Q: The target is the ATPase component of a bacterial ABC-type nitrate/sulfonate/bicarbonate transport system: MSELAYQPGRDAAPVVARLSRVGKRYGDNAVLDHIDFTVRKGESVALVGPSGTGKTTLLRLLAGLESASSGRTEVSANTSVVFQEPRLIQALRVWKNVLLDDAHKPDAKERARAALQDVGLEDKLTSWPVSLSGGQAQRVAVARALYRRPDLMLLDEPFSALDAFTRRSVQNLVLKLWAKYAFGLVIVTHDLDEALIVADRIVILSKGRICYEAQVNLPRERDVTSLEFNALKRDLLKQFSLSLS

The starting design is a 66-residue minibinder: MSERIRRLVERGASNLPESAARAALEMVDRSEYGELMRLVIIHQPNDDRSQEFINAIGRVAAEDER

What is the site like?

A: It is mostly target loops, with hydrophobic L65, I89 and L100 among polar Q90 and charged R87 and D101. The binder meets them with helices 3 and 4 and the loop between. All structures and outcomes here are computed rather than measured, with effects judged by comparing predicted interfaces.

Q: Is the binder mutant M37->W + H43->L predicted to bind more strongly?

A: No, it appears to bind more weakly. In helix 3, M37 rests against target I89 and L92, and H43 against target L65. The mutant cannot be placed reliably, so neither change can be singled out.

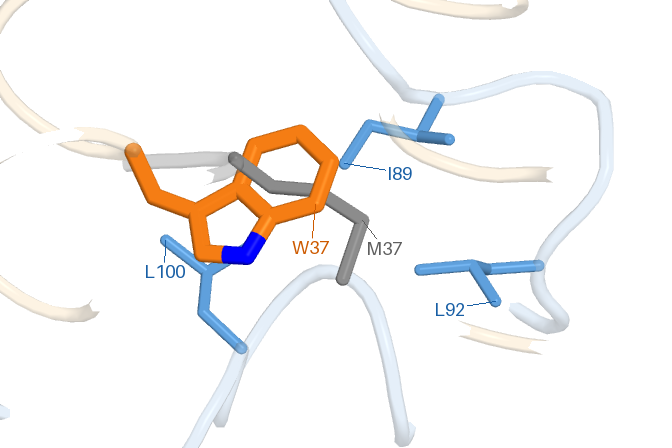
M37->W near target I89, L92 and L100, with the old side chain gray, the new one orange and target residues blue. Each close-up shows one of several predicted models, with close polar atoms joined by dashes; a bond that most other predictions lack is treated as absent in the text.

Q: Is S19->A + E32->R likely to harm binding?

A: No, a large benefit is predicted, and this becomes the current lead. Position 19 in helix 2 and position 32 in a loop make no steady target contact before or after, and binder M37 loses its contact with target L92. The contacts do not explain the gain.

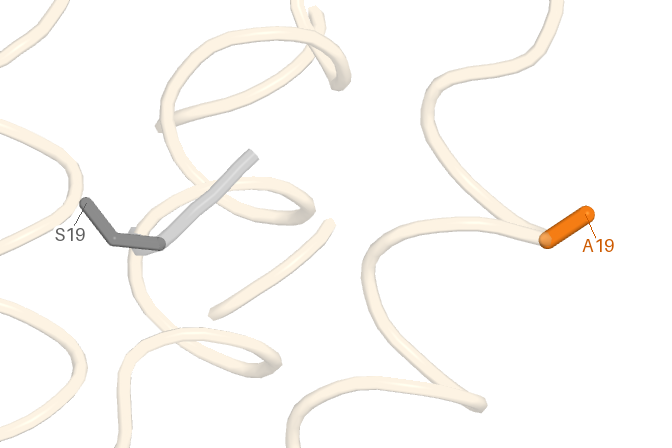
S19->A, with the old binder laid onto the new pose and no target residue close enough to draw.

Q: What's the likely effect of H43->E + N55->H?

A: Likely a large loss in predicted binding. H43 touches target L65, while N55 in helix 4 lies against target Q90 and hydrogen-bonds to its backbone. Either contact may suffer, but the mutant has no trustworthy pose to show which.

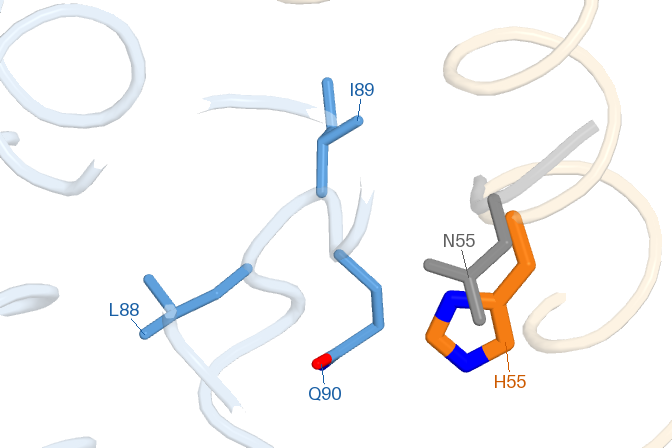
N55->H beside target L88, I89 and Q90.

Q: Can H43->D + Q44->D out-bind the current lead?

A: No, it is predicted to fall far short. H43 meets target L65, and loop residue Q44 makes a backbone hydrogen bond to target R87. The mutant's placement is uncertain; a short, charged aspartate may be a poor neighbour for leucine.

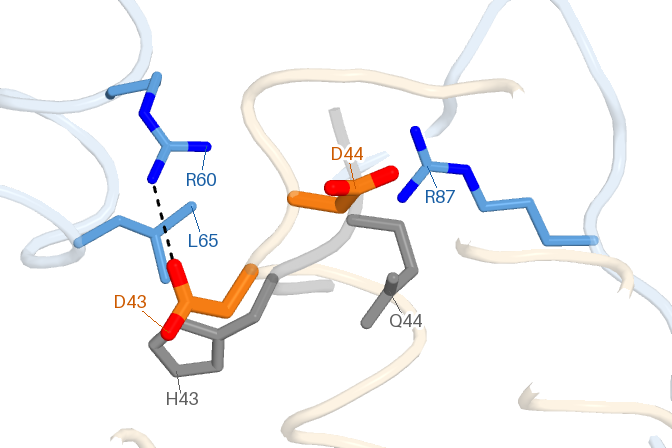
H43->D + Q44->D with target R60, L65 and R87.

Q: Is E26->R + H43->R going to bind worse?

A: No, it is predicted to bind better, and both changes join the current lead. R43 keeps histidine's contact with target L65 and adds a hydrogen bond to its backbone, a job suited to a long chain tipped with donors. Position 26 in helix 2 has no steady contact either way, so R43 is the likelier cause, though it is not isolated.

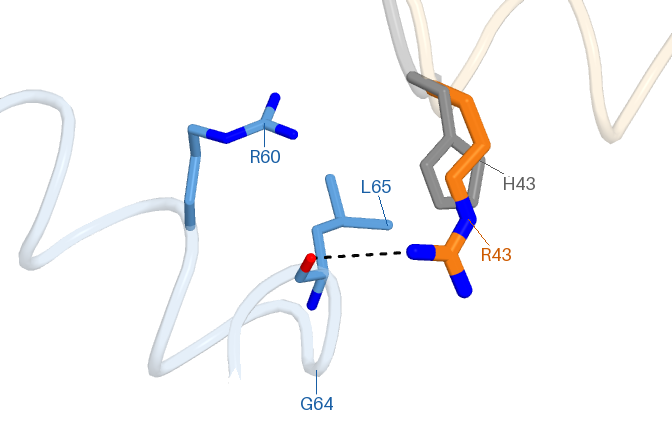
H43->R with target R60, G64 and L65.

Q: Does I41->F + I42->R favour binding or disfavour it?

A: It strongly disfavours it in the prediction. In helix 3, I41 nestles among target R87, I89, L100 and R144, with a backbone hydrogen bond to R87, while I42 touches target L65. No dependable pose emerges, perhaps because a ring and a charge fit poorly where compact hydrophobic groups sit.

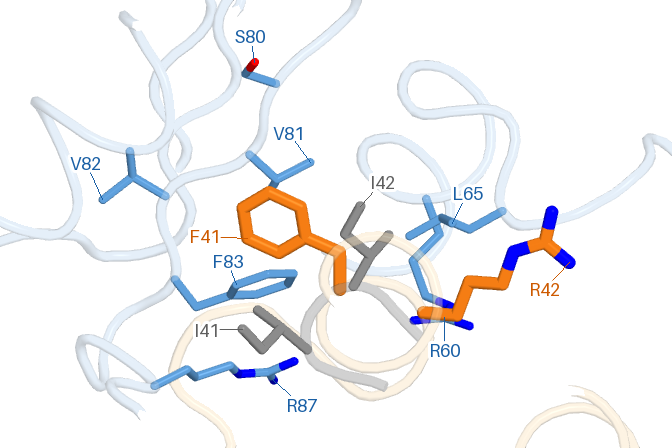
I41->F + I42->R laid onto the earlier pose, near target L65, F83 and R87.

Q: Is R38->E + G58->V predicted to bind more strongly?

A: No, it appears to bind far more weakly. R38 in helix 3 forms a salt bridge with target D101 and leans on target L100 and R148. G58 in helix 4 only grazes target I89 and A91. Glutamate could repel that aspartate and valine could crowd the target loop, but the mutant's position is unresolved.

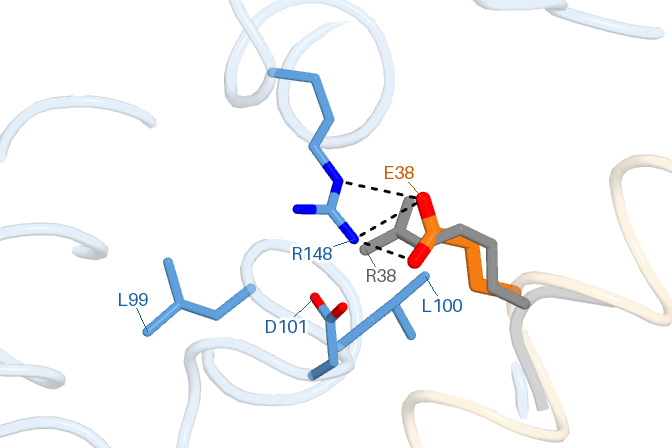
R38->E with target L99, L100, D101 and R148.

Q: Is Q44->M + N46->Y likely to be harmful?

A: Yes, it is predicted to be very harmful. M44 keeps the backbone bond to target R87, but Y46 trades asparagine's hydrogen bonds to target R87 and D156 for packing against target E85. Binder R43 and P45 also lose hydrogen bonds. That polar network seems to outweigh the gains: binder M37 touching target L92, and a salt bridge from binder E65 to target K96.

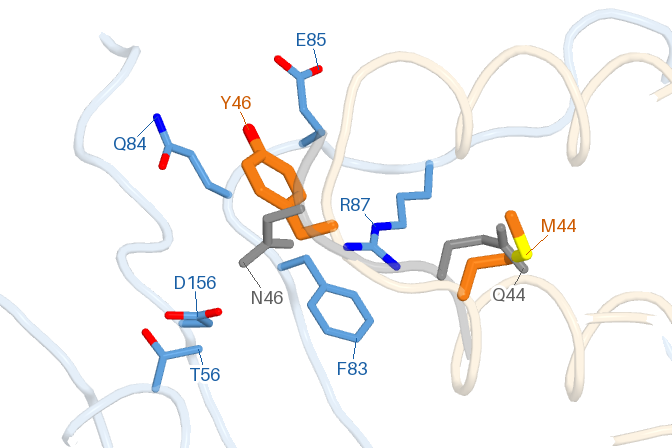
Q44->M + N46->Y near target E85, R87 and D156.

Q: What's the likely effect of I41->Q + Q51->M?

A: Likely a loss in modelled binding. Q41 retains target R87 and R144 but loses hydrophobic I89 and L100. In helix 4, M51 touches target E85 and R87, but its side chain cannot replace glutamine's hydrogen bond to the target L88 backbone. Binder R43 also loses its hydrogen bond, and new contacts from binder M37, R38 and I42 apparently fail to compensate.

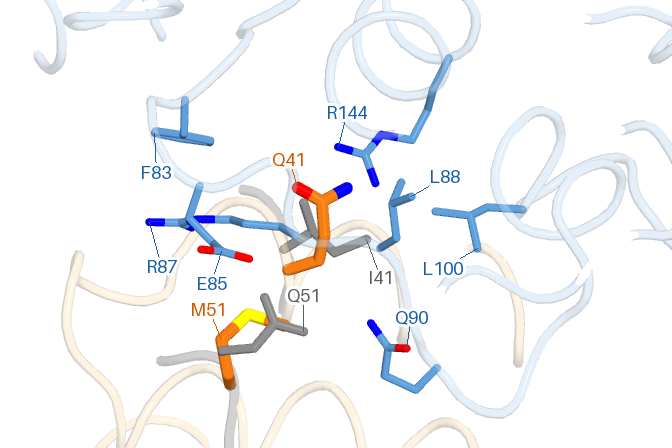
I41->Q + Q51->M near target E85, R87, L88, L100 and R144.

Q: Can E35->N + N55->E out-bind the current lead?

A: No, the prediction puts it far behind. In helix 3, N35 settles against target D101, which E35 only brushes, and E55 keeps asparagine's packing and hydrogen bond with target Q90. Binder I54 loses target I89, but the contacts hardly explain so large a drop.

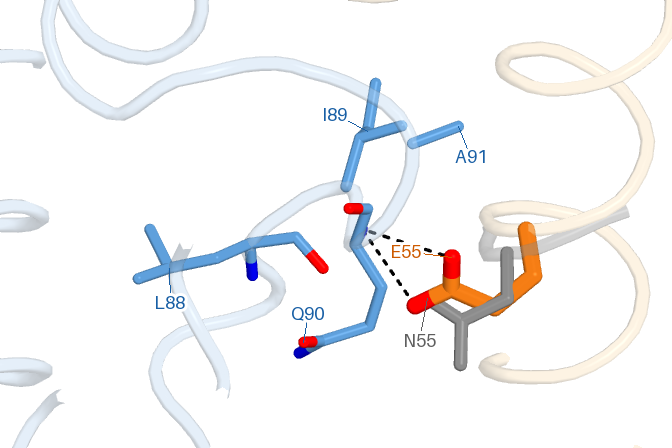
N55->E with target L88, I89, Q90 and A91.

Q: Is I41->Q + Q44->R going to bind worse?

A: Yes, far worse by prediction. The mutant has no reliable placement. Glutamine again may weaken the hydrophobic packing of I41, and arginine puts a positive charge where Q44 bonds to positively charged target R87.

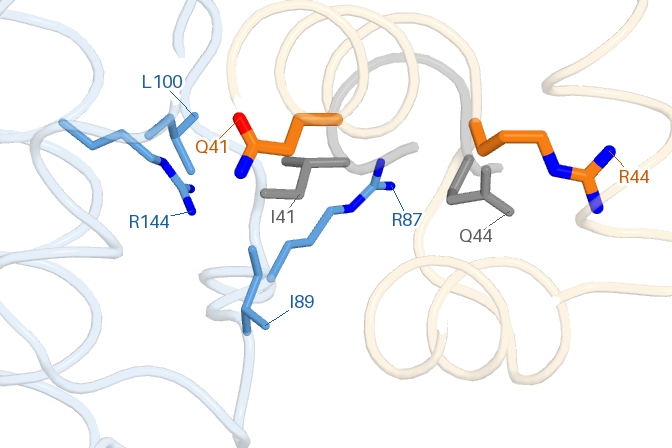
I41->Q + Q44->R with target R87, I89, L100 and R144.

Q: Does R43->K + I54->E favour binding or disfavour it?

A: It is predicted to disfavour it heavily. Lysine may not reproduce the bond from R43 to the target L65 backbone, and glutamate brings charge where I54, in helix 4, lies against target R87 and I89. Without a convincing pose, both remain inferences.

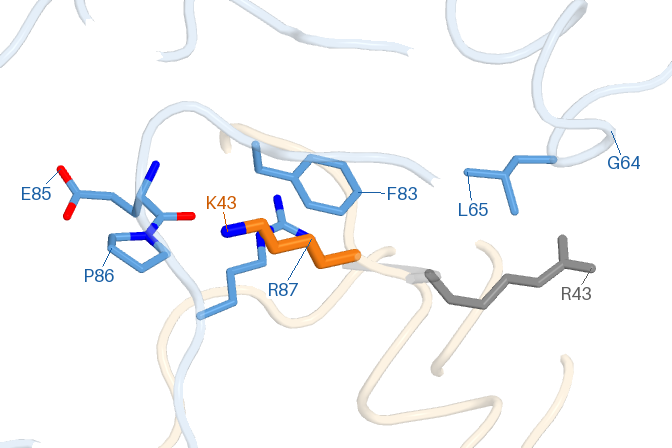
R43->K laid onto the earlier pose, near target G64, L65 and R87.

Q: Is I41->W + N55->F predicted to bind more strongly?

A: No, it appears much weaker. How it docks is unclear. Tryptophan may be too large for the space I41 fills beside target R87 and I89, and phenylalanine's side chain cannot hydrogen-bond to the target Q90 backbone as N55 does.

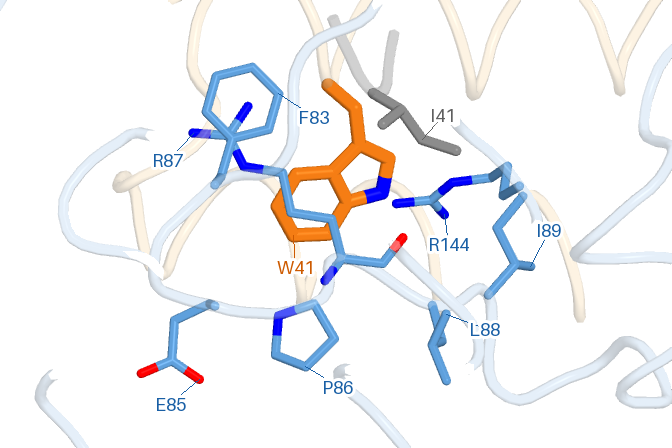
I41->W laid onto the earlier pose, near target R87, I89 and R144.

Q: Is I5->L + D64->L likely to harm binding?

A: No, it is predicted to help, and both changes enter the current lead. Neither position 5 in helix 1 nor position 64 in helix 4 steadily touches the target, before or after. Leucine might stabilise those helices, but the contacts offer no explanation.

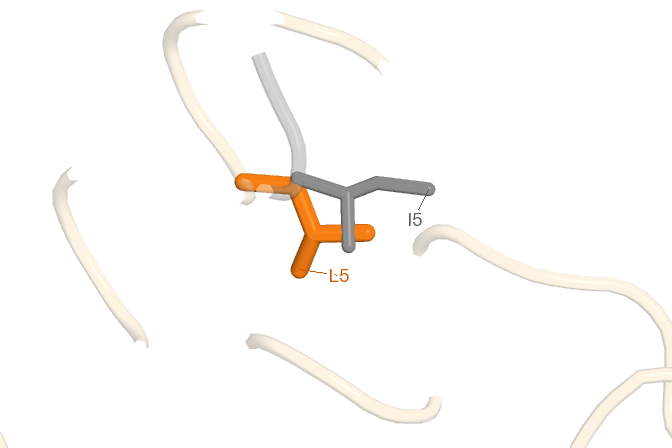
I5->L, with no target residue close enough to draw.

Q: What's the likely effect of G34->D + R43->F?

A: A large loss in binding is expected. G34 in helix 3 skims target L100 and D101, so aspartate there could meet a like charge. Phenylalanine lacks the donors R43 offers the target L65 backbone. The mutant's pose is too uncertain to confirm either idea.

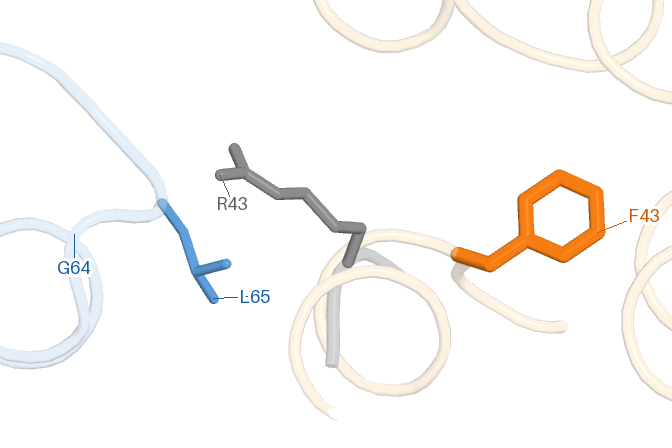
R43->F beside target G64 and L65.

Q: Which design comes out best overall?

A: The one carrying I5->L + S19->A + E26->R + E32->R + H43->R + D64->L: MSERLRRLVERGASNLPEAAARAALRMVDRSRYGELMRLVIIRQPNDDRSQEFINAIGRVAAELER

It is predicted to bind far better than the start, with a confidently modelled interface.

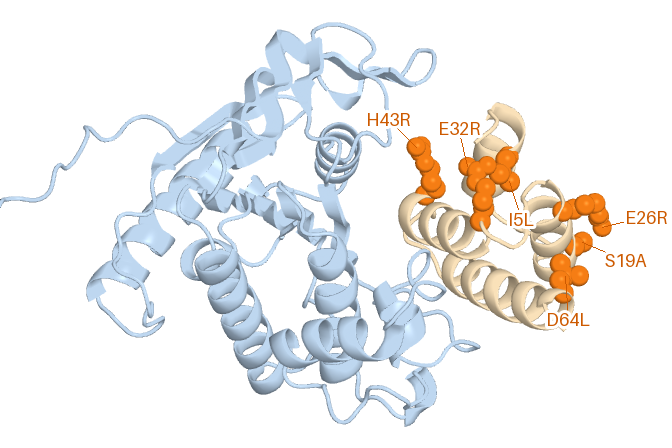
The final complex, with the target pale blue, the binder pale orange and side chains that differ from the start as orange spheres.

Q: What does this target want from a binder?

A: The predictions favour aliphatic packing surrounded by hydrogen bonds. Binder M37, I41 and I54 cover target I89, I42 meets target L65, and R38 supplies a positive partner for target D101. Binder R43, Q51 and N55 offer donors to the target backbone at L65, L88 and Q90, respectively. The binder loop holds target R87 through backbone bonds at Q44 and P45 and through small, polar N46, which also reaches target D156.

They disfavour mutants with aromatic or polar replacements for I41, charges at binder positions 42 or 54, an acid at 38, or substitutes for R43, N46 and N55. Changes come in pairs, so each individual preference is an inference. Most retained changes make no steady target contact, so the predictions favour preserving this interface while exploring positions outside it.